# Refining a minibinder against a Pseudomonas deaminase

The target was a reactive intermediate/imine deaminase from Pseudomonas. The site considered here spans surface helices and adjoining loops, where hydrophobic side chains lie among charged ones.

Target sequence: MAGNQTGAIQLISTANAAAPGGHYAQAVVHQGVLYVSGQLPIRADGVHSADQSFEVQAAIALDNLVAILGAAGRSTRDLLKVTVYVAGIEHWPAFDQIYARYLGEHRPARAVVPVPALHHGYLIEIEAMALATG

Starting minibinder, 65 residues: SFGLSDEEFAYFFRIFERRYFNIKPYYEALAREDRNSEDYKWAKQQYNLNERDYRELKAEYEARQ

Co-folded model of the target and the binder:
Amino acid sequence: MAGNQTGAIQLISTANAAAPGGHYAQAVVHQGVLYVSGQLPIRADGVHSADQSFEVQAAIALDNLVAILGAAGRSTRDLLKVTVYVAGIEHWPAFDQIYARYLGEHRPARAVVPVPALHHGYLIEIEAMALATG
Amino acid sequence: SFGLSDEEFAYFFRIFERRYFNIKPYYEALAREDRNSEDYKWAKQQYNLNERDYRELKAEYEARQ
């Protein structure tokens, strides 16, 4: 990519993750940090998965995150902070197991937050921050 | 198994299959060219993790066929 302007906000977009469902970008970059919008378990082709089990939903949401990192030239090793919203604390053990399959030995800062509900009845949403250059 | 229907399991398996086949050629190239880099160390870890996941999930996928 051509160089970007210092101080400018860069938008990240990829067809390999779910298109934004509202007034937001998939991710933005500013001052060396990538900010990834909350990823619901919507497949990259737009197919919803809210009727599928938590495990499938978690994998789709994580796959969307990985695709957005890739569009920025990054990978999971560049993650700094991951915030995960779950509709039900009972999902924490399954999430942790699937998450570890994505992260391996890398351990970014993390919060898993139980919430009463997520958009479209989803069980999980994931937002993140990562290195954008480096 | 995760208690998924056969259809859900097939989709779940395909996610991890794609991840494995994406990391494999990257790891193999670094293994031939640059075994001392941080990129190689990361790629090796990712390859090992994804190969284990792929092997385990593939066995279950085949058992469901």

All structures were computer models, and every effect on binding was predicted from them rather than measured. Each step compared a variant with the reference, the best design up to that point. The first reference was the starting design, which could not be placed reliably on the target. Replacements always refer to binder residues.

## Step 1: Arg19 to Asp

Replacing Arg19 with Asp reversed a charge in helix 1, at a position with no established contacts. With this replacement, the predicted verdict for binding was impairment. The variant also lacked a reliable placement, so contacts could not explain the result, and Arg19 stayed.

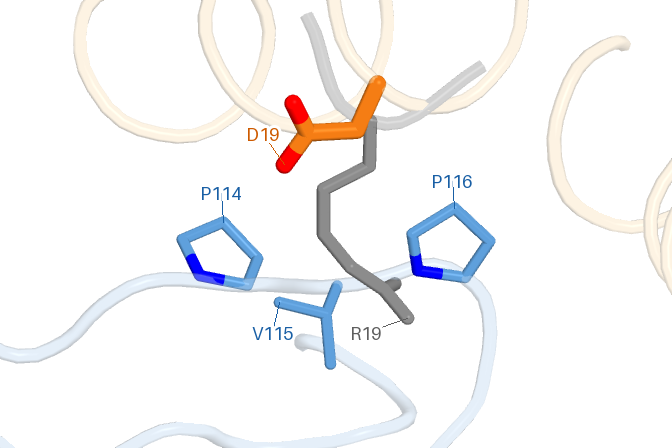
Arg19 to Asp near target Pro114, Val115 and Pro116, with the old binder laid onto the new pose (old side chain gray, new one orange, target residues blue). Dashes in these pictures mark polar contacts in a single prediction; the text goes by what most predictions agree on, which may be fewer bonds.

## Step 2: Tyr26 to Phe

Tyr26, also in helix 1 and without known partners, lost its hydroxyl to become Phe. There was reason to expect binding to be neither stronger nor weaker. Phe26 made no consistent contact with the target, which may explain the indifference. The reference was unchanged.

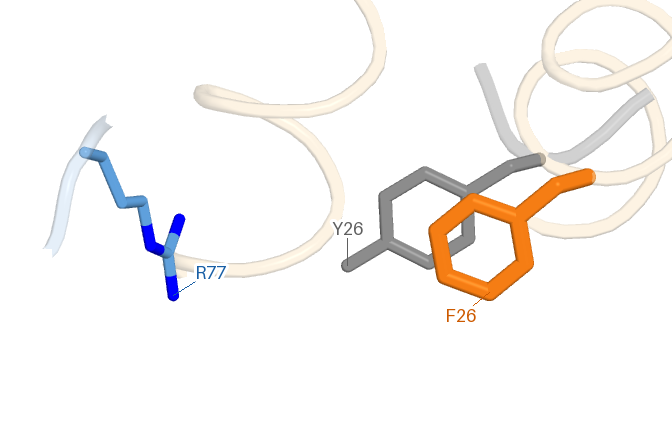
Tyr26 to Phe, shown with target Arg77.

## Step 3: Phe2 to Tyr

Phe2, in the N-terminal loop and likewise without defined contacts, became Tyr. Predicted binding surpassed that of the reference. Tyr2 rested against the target's Glu55 and hydrogen-bonded to its Arg101, so the added hydroxyl may have helped settle the binder in one orientation. The replacement was kept.

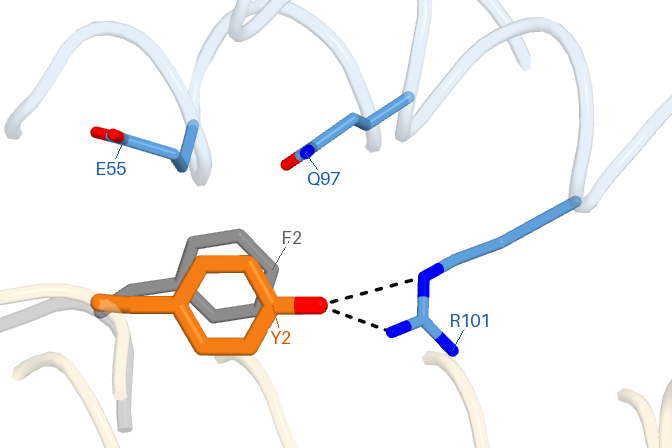
Phe2 to Tyr, with target Glu55, Gln97 and Arg101.

## Step 4: Asp39 to Trp

Asp39 in helix 2, which formed a salt bridge with the target's Arg77, became Trp. The computed verdict was severe impairment, and the binder no longer docked convincingly. A bulky, neutral indole cannot supply that charge pairing, which was the likely problem. Asp39 was retained.

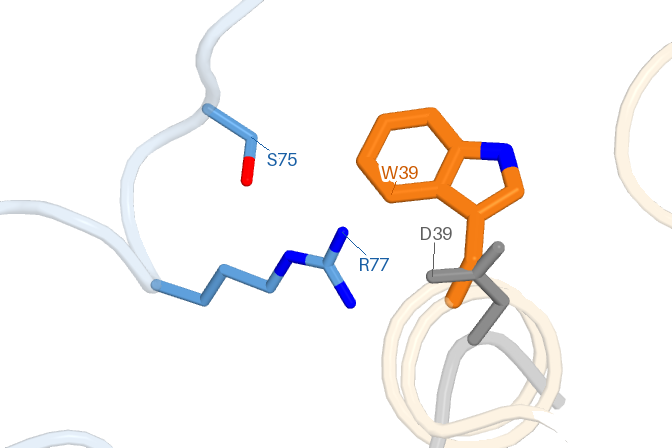
Asp39 to Trp, with target Ser75 and Arg77.

## Step 5: Trp42 to Phe

Trp42, a turn further along helix 2, lay against the target's Ser75 and Arg77 and was replaced with Phe. The models gave reason to expect stronger binding, and the variant became the reference.

Phe42 kept both partners, suggesting that the large indole was unnecessary. Elsewhere, binder Glu56 gained a salt bridge to target Arg101, and binder Tyr2 reached target Ile98. Binder Tyr11 shifted its packing from target Arg43 to Gln52, while binder Glu8 lost its hydrogen bonding to target Ser53.

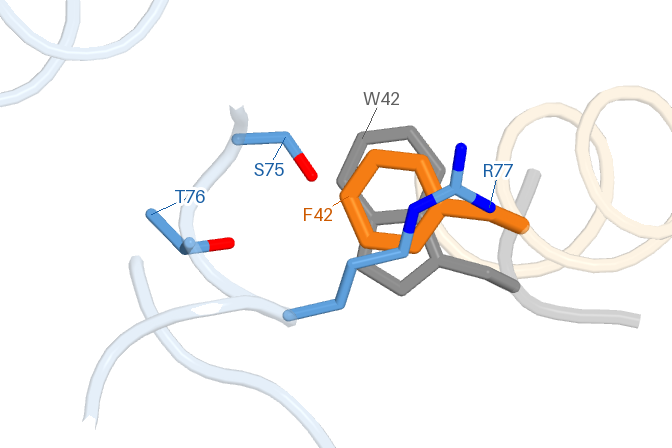
Trp42 to Phe, with target Ser75, Thr76 and Arg77.

## Step 6: Ile15 to Leu

Ile15 in helix 1, in contact with the target's Ala59, became its isomer Leu. Modelled binding trailed far behind that of the reference, with no dependable placement. Since both residues are hydrophobic, the shape of the beta-branched Ile probably mattered. Ile15 stayed.

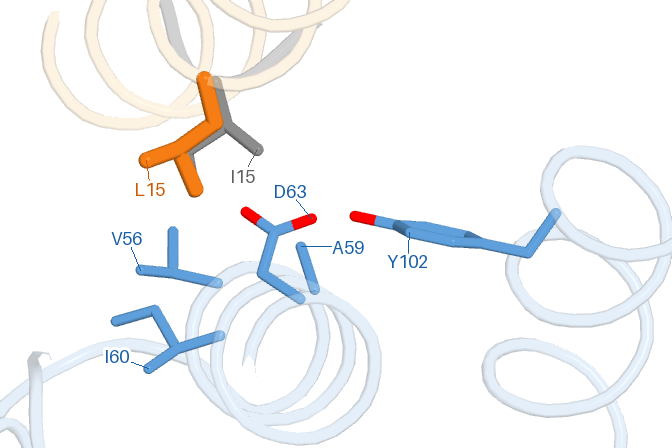
Ile15 to Leu, with target Val56, Ala59, Ile60, Asp63 and Tyr102.

## Step 7: Phe42 to Asp

Phe42, lying against the target's Ser75 and Arg77, became Asp. The predicted verdict was improvement. Asp42 hydrogen-bonded to that serine and both touched the arginine and formed a salt bridge with it, so polar pairing apparently could substitute for ring packing. Binder Arg19 also gained a salt bridge to target Asp63. Asp42 was carried forward.

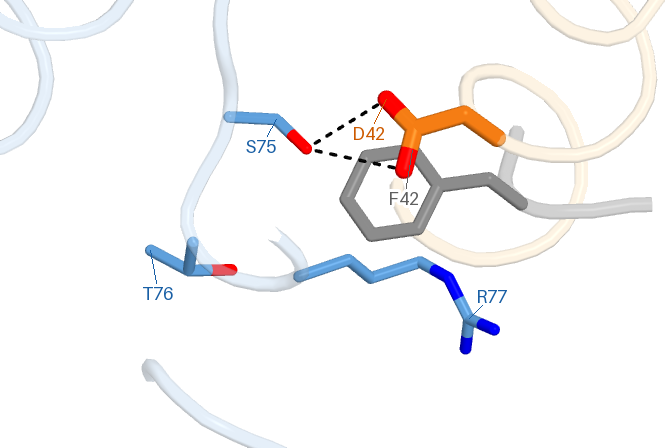
Phe42 to Asp, with target Ser75, Thr76 and Arg77.

## Step 8: Asp53 to Trp

Asp53 in helix 2, which leaned on the target's Arg101 and paired with its charge, became Trp. There was reason to expect much weaker binding. The complex became uncertain, perhaps because the salt bridge was gone and the indole could not be accommodated in these surroundings. The reference stood.

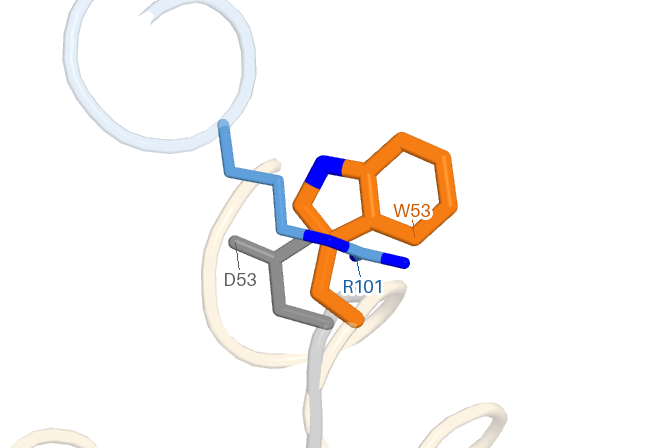
Asp53 to Trp beside target Arg101, with the variant laid onto the earlier design's pose.

## Step 9: Glu38 to Asp and Asp53 to Trp

In helix 2, Glu38, which had no persistent target contact, was shortened to Asp, while Asp53, the partner of target Arg101, again became Trp. Predicted binding fell far short of the reference, and no reliable arrangement emerged. Shortening residue 38 evidently did not compensate for Trp53, and the pair was discarded.

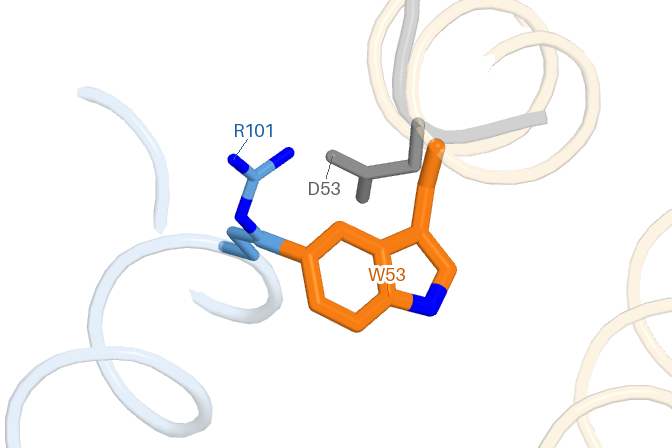
The Asp53 to Trp replacement of this pair, with target Arg101.

## Step 10: Glu8 to Asn and Tyr11 to Glu

In helix 1, Glu8 became Asn and Tyr11 became Glu. Glu8 had touched the target's Ser53, while Tyr11 had hydrogen-bonded to its Arg43 and covered its Gln52 and Val56. The computed verdict was impairment.

Asn8 only grazed target Ser53 and Val56. Glu11 formed a salt bridge with target Arg43 and still met Val56, but lost Gln52. The new charge pair may not have repaid the lost packing, although neither replacement was tested alone. Neither was kept.

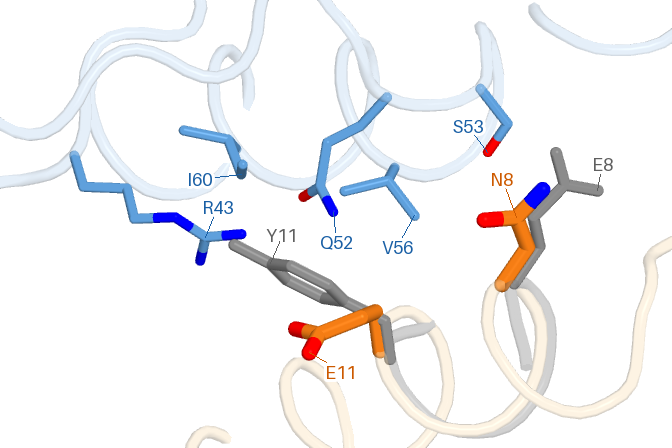
Tyr11 to Glu and Glu8 to Asn, with target Arg43, Gln52, Ser53 and Val56.

## Step 11: Gln45 to Arg and Asp53 to Glu

Gln45 in helix 2, which brushed the target's Arg77 and Glu105, became Arg, and Asp53, bridged to target Arg101, became Glu. Binding was expected to be far weaker, and the binder's position became unclear. Repulsion from target Arg77 or a poorer fit of the longer acid could have contributed, but the two could not be separated. Both replacements were dropped.

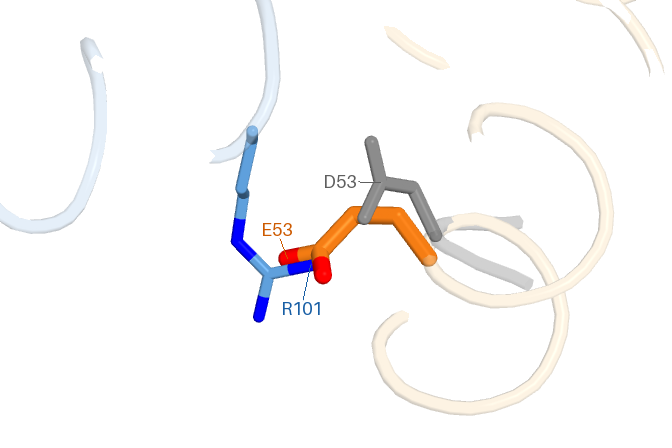
Asp53 to Glu beside target Arg101, with the variant laid onto the earlier design's pose.

## Step 12: Phe16 to Ile and Asp53 to Trp

Phe16 in helix 1, which lay against the target's Arg101 and Tyr102, became Ile, while Asp53, paired with the same arginine, became Trp. Predicted binding surpassed that of the reference, and both replacements were adopted.

Trp53 now covered target Arg101 and Tyr102, whereas Ile16 only skimmed target Ala59 and Tyr102. This variant differed from that of step 8 only at position 16, so removing the Phe ring plausibly made room for the indole. Binder Leu49 also reached target Arg101. There were apparent costs: binder Tyr2 lost its contacts with target Ile98 and Arg101, binder Ile15 left target Ala59, and binder Arg18 approached the like-charged target Arg43.

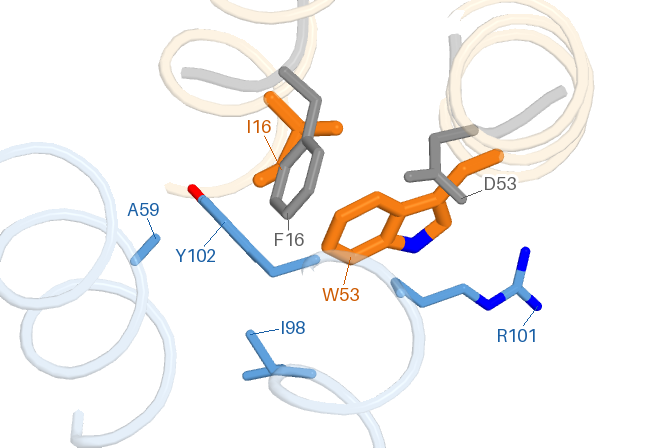
Asp53 to Trp and Phe16 to Ile, with target Ala59, Ile98, Arg101 and Tyr102.

## Step 13: Tyr11 to Ala and Phe12 to Gln

Tyr11, resting on the target's Gln52 and Val56, became Ala. Its helix 1 neighbor Phe12, set against the target's Glu55, Val56 and Ile98, became Gln. The predicted verdict was severe impairment, with no credible docking. Removing both rings probably stripped away important hydrophobic packing, though their separate shares were unknown. Both aromatics stayed.

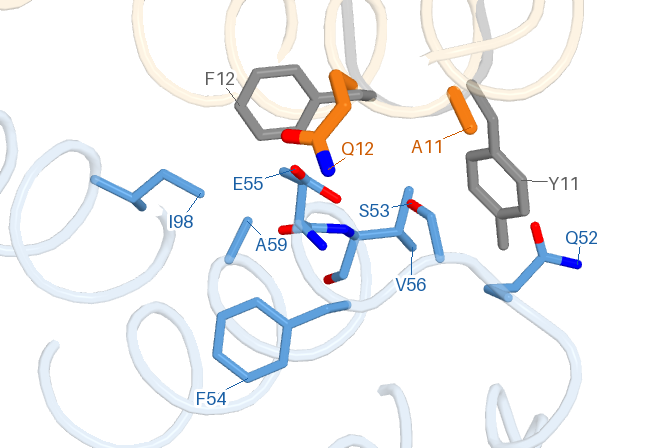
Phe12 to Gln and Tyr11 to Ala, laid onto the earlier design's pose, with target Gln52, Glu55, Val56 and Ile98.

## Step 14: Asp42 to Phe

Asp42 was returned to Phe. By then it still hydrogen-bonded to target Ser75 and touched Arg77, but no longer showed the salt bridge. There was reason to expect stronger binding, and Phe42 was adopted.

The ring lay against both target residues, and binder Arg18 was no longer close to target Arg43. This reversal of step 7 suggests that the preference at position 42 depended on the rest of the interface, which had changed in step 12.

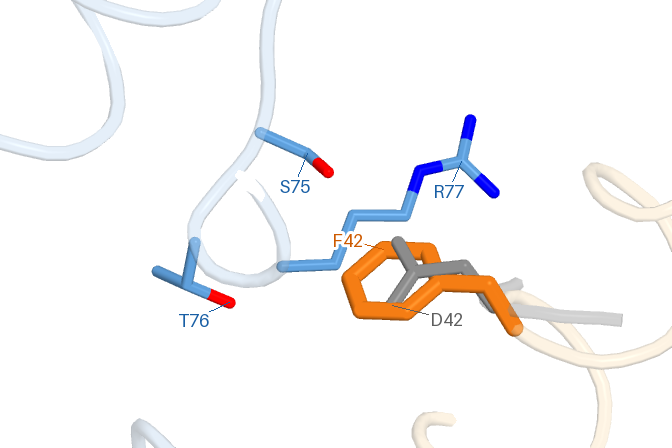
Asp42 to Phe, with target Ser75, Thr76 and Arg77.

## Step 15: Phe12 to Met

Phe12, now nestled among the target's Glu55, Val56, Ala59 and Ile98, became Met. Computed binding trailed that of the reference by a wide margin. Met12 retained only target Glu55, and binder Ile15 lost touch with target Val56. A flexible chain apparently could not fill the space as the flat ring had, and Phe12 remained.

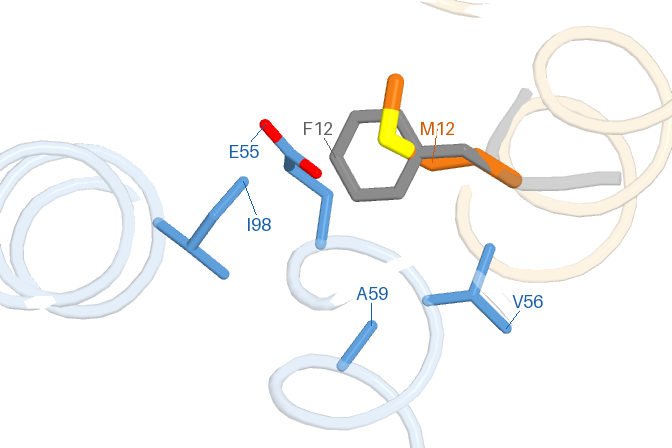
Phe12 to Met, with target Glu55, Val56, Ala59 and Ile98.

## Step 16: Leu49 to Ile and Glu51 to Leu

In helix 2, Leu49, which touched the target's Arg101, became Ile, and Glu51, with no lasting target contact, became Leu. The modelled verdict was improvement, and both were kept.

Ile49 met target Arg101 and Gly104, while Leu51 still had no steady partner. Binder Gln45 gained packing against target Gly104 and hydrogen bonds to the backbone and side chain of target Glu105. A closer fit along this loop may explain the gain, but neither replacement could be credited alone.

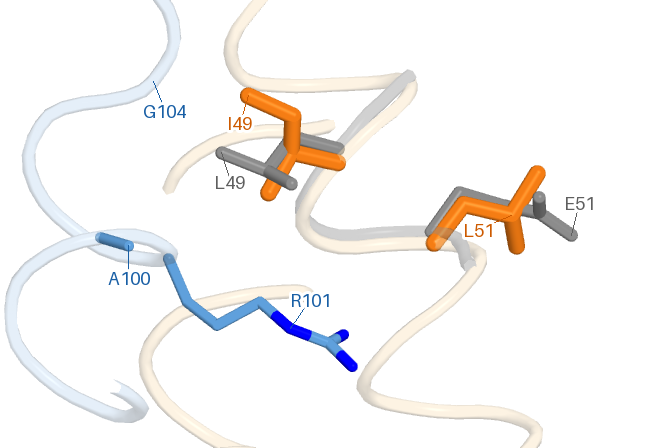
Leu49 to Ile and Glu51 to Leu, with target Ala100, Arg101 and Gly104.

## Step 17: Arg19 to Lys

Arg19, which now lay against the target's Tyr102, became Lys. There was reason to expect far weaker binding, and the variant had no trustworthy placement. Positive charge alone seemed insufficient, perhaps because the reach and flat guanidinium group of Arg suit a tyrosine ring. Arg19 was retained.

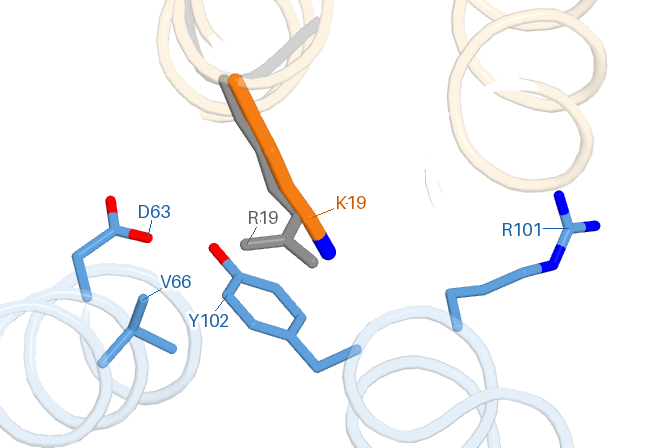
Arg19 to Lys, laid onto the earlier design's pose, with target Asp63, Val66, Arg101 and Tyr102.

## The resulting design

The best design was that of step 16. It carried Phe2 to Tyr, Phe16 to Ile, Trp42 to Phe, Leu49 to Ile, Glu51 to Leu and Asp53 to Trp. Its predicted binding far surpassed that of the start, and its interface was modelled with confidence.

Final sequence: SYGLSDEEFAYFFRIIERRYFNIKPYYEALAREDRNSEDYKFAKQQYNINLRWYRELKAEYEARQ

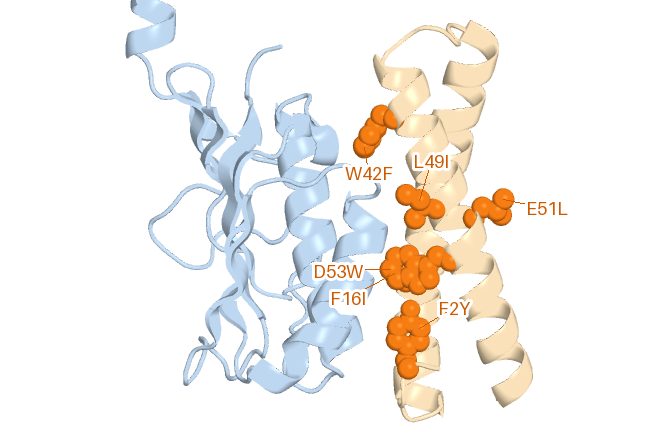
The whole final complex, with the target pale blue, the binder pale orange and side chains that differ from the start as orange spheres.

## What this target wants from a binder

On binder helix 1, the predictions favor aromatic rings at positions 11 and 12 and Ile at 15, together covering the target's hydrophobic Val56, Ala59, Ile60 and Ile98. They also favor Arg at 19, against target Tyr102.

On helix 2, they favor Asp39 to pair with target Arg77, with Phe42 beside it, although Asp at 42 was preferred in an earlier setting. Around the target's Arg101 and Tyr102, they favor binder Trp53 when accompanied by Ile rather than Phe at 16, with Ile49 adding packing and Glu56 a salt bridge. Binder Gln45 and Gln46 supply hydrogen bonds to target Glu105 and the Tyr102 backbone, respectively.

The predictions argue against removing the rings at 11 and 12, trading the acid at 39 for a bulky indole, or combining Phe16 with Trp53. Similar chemistry was no guarantee either: Leu at 15, Met at 12 and Lys at 19 were each predicted to weaken binding greatly.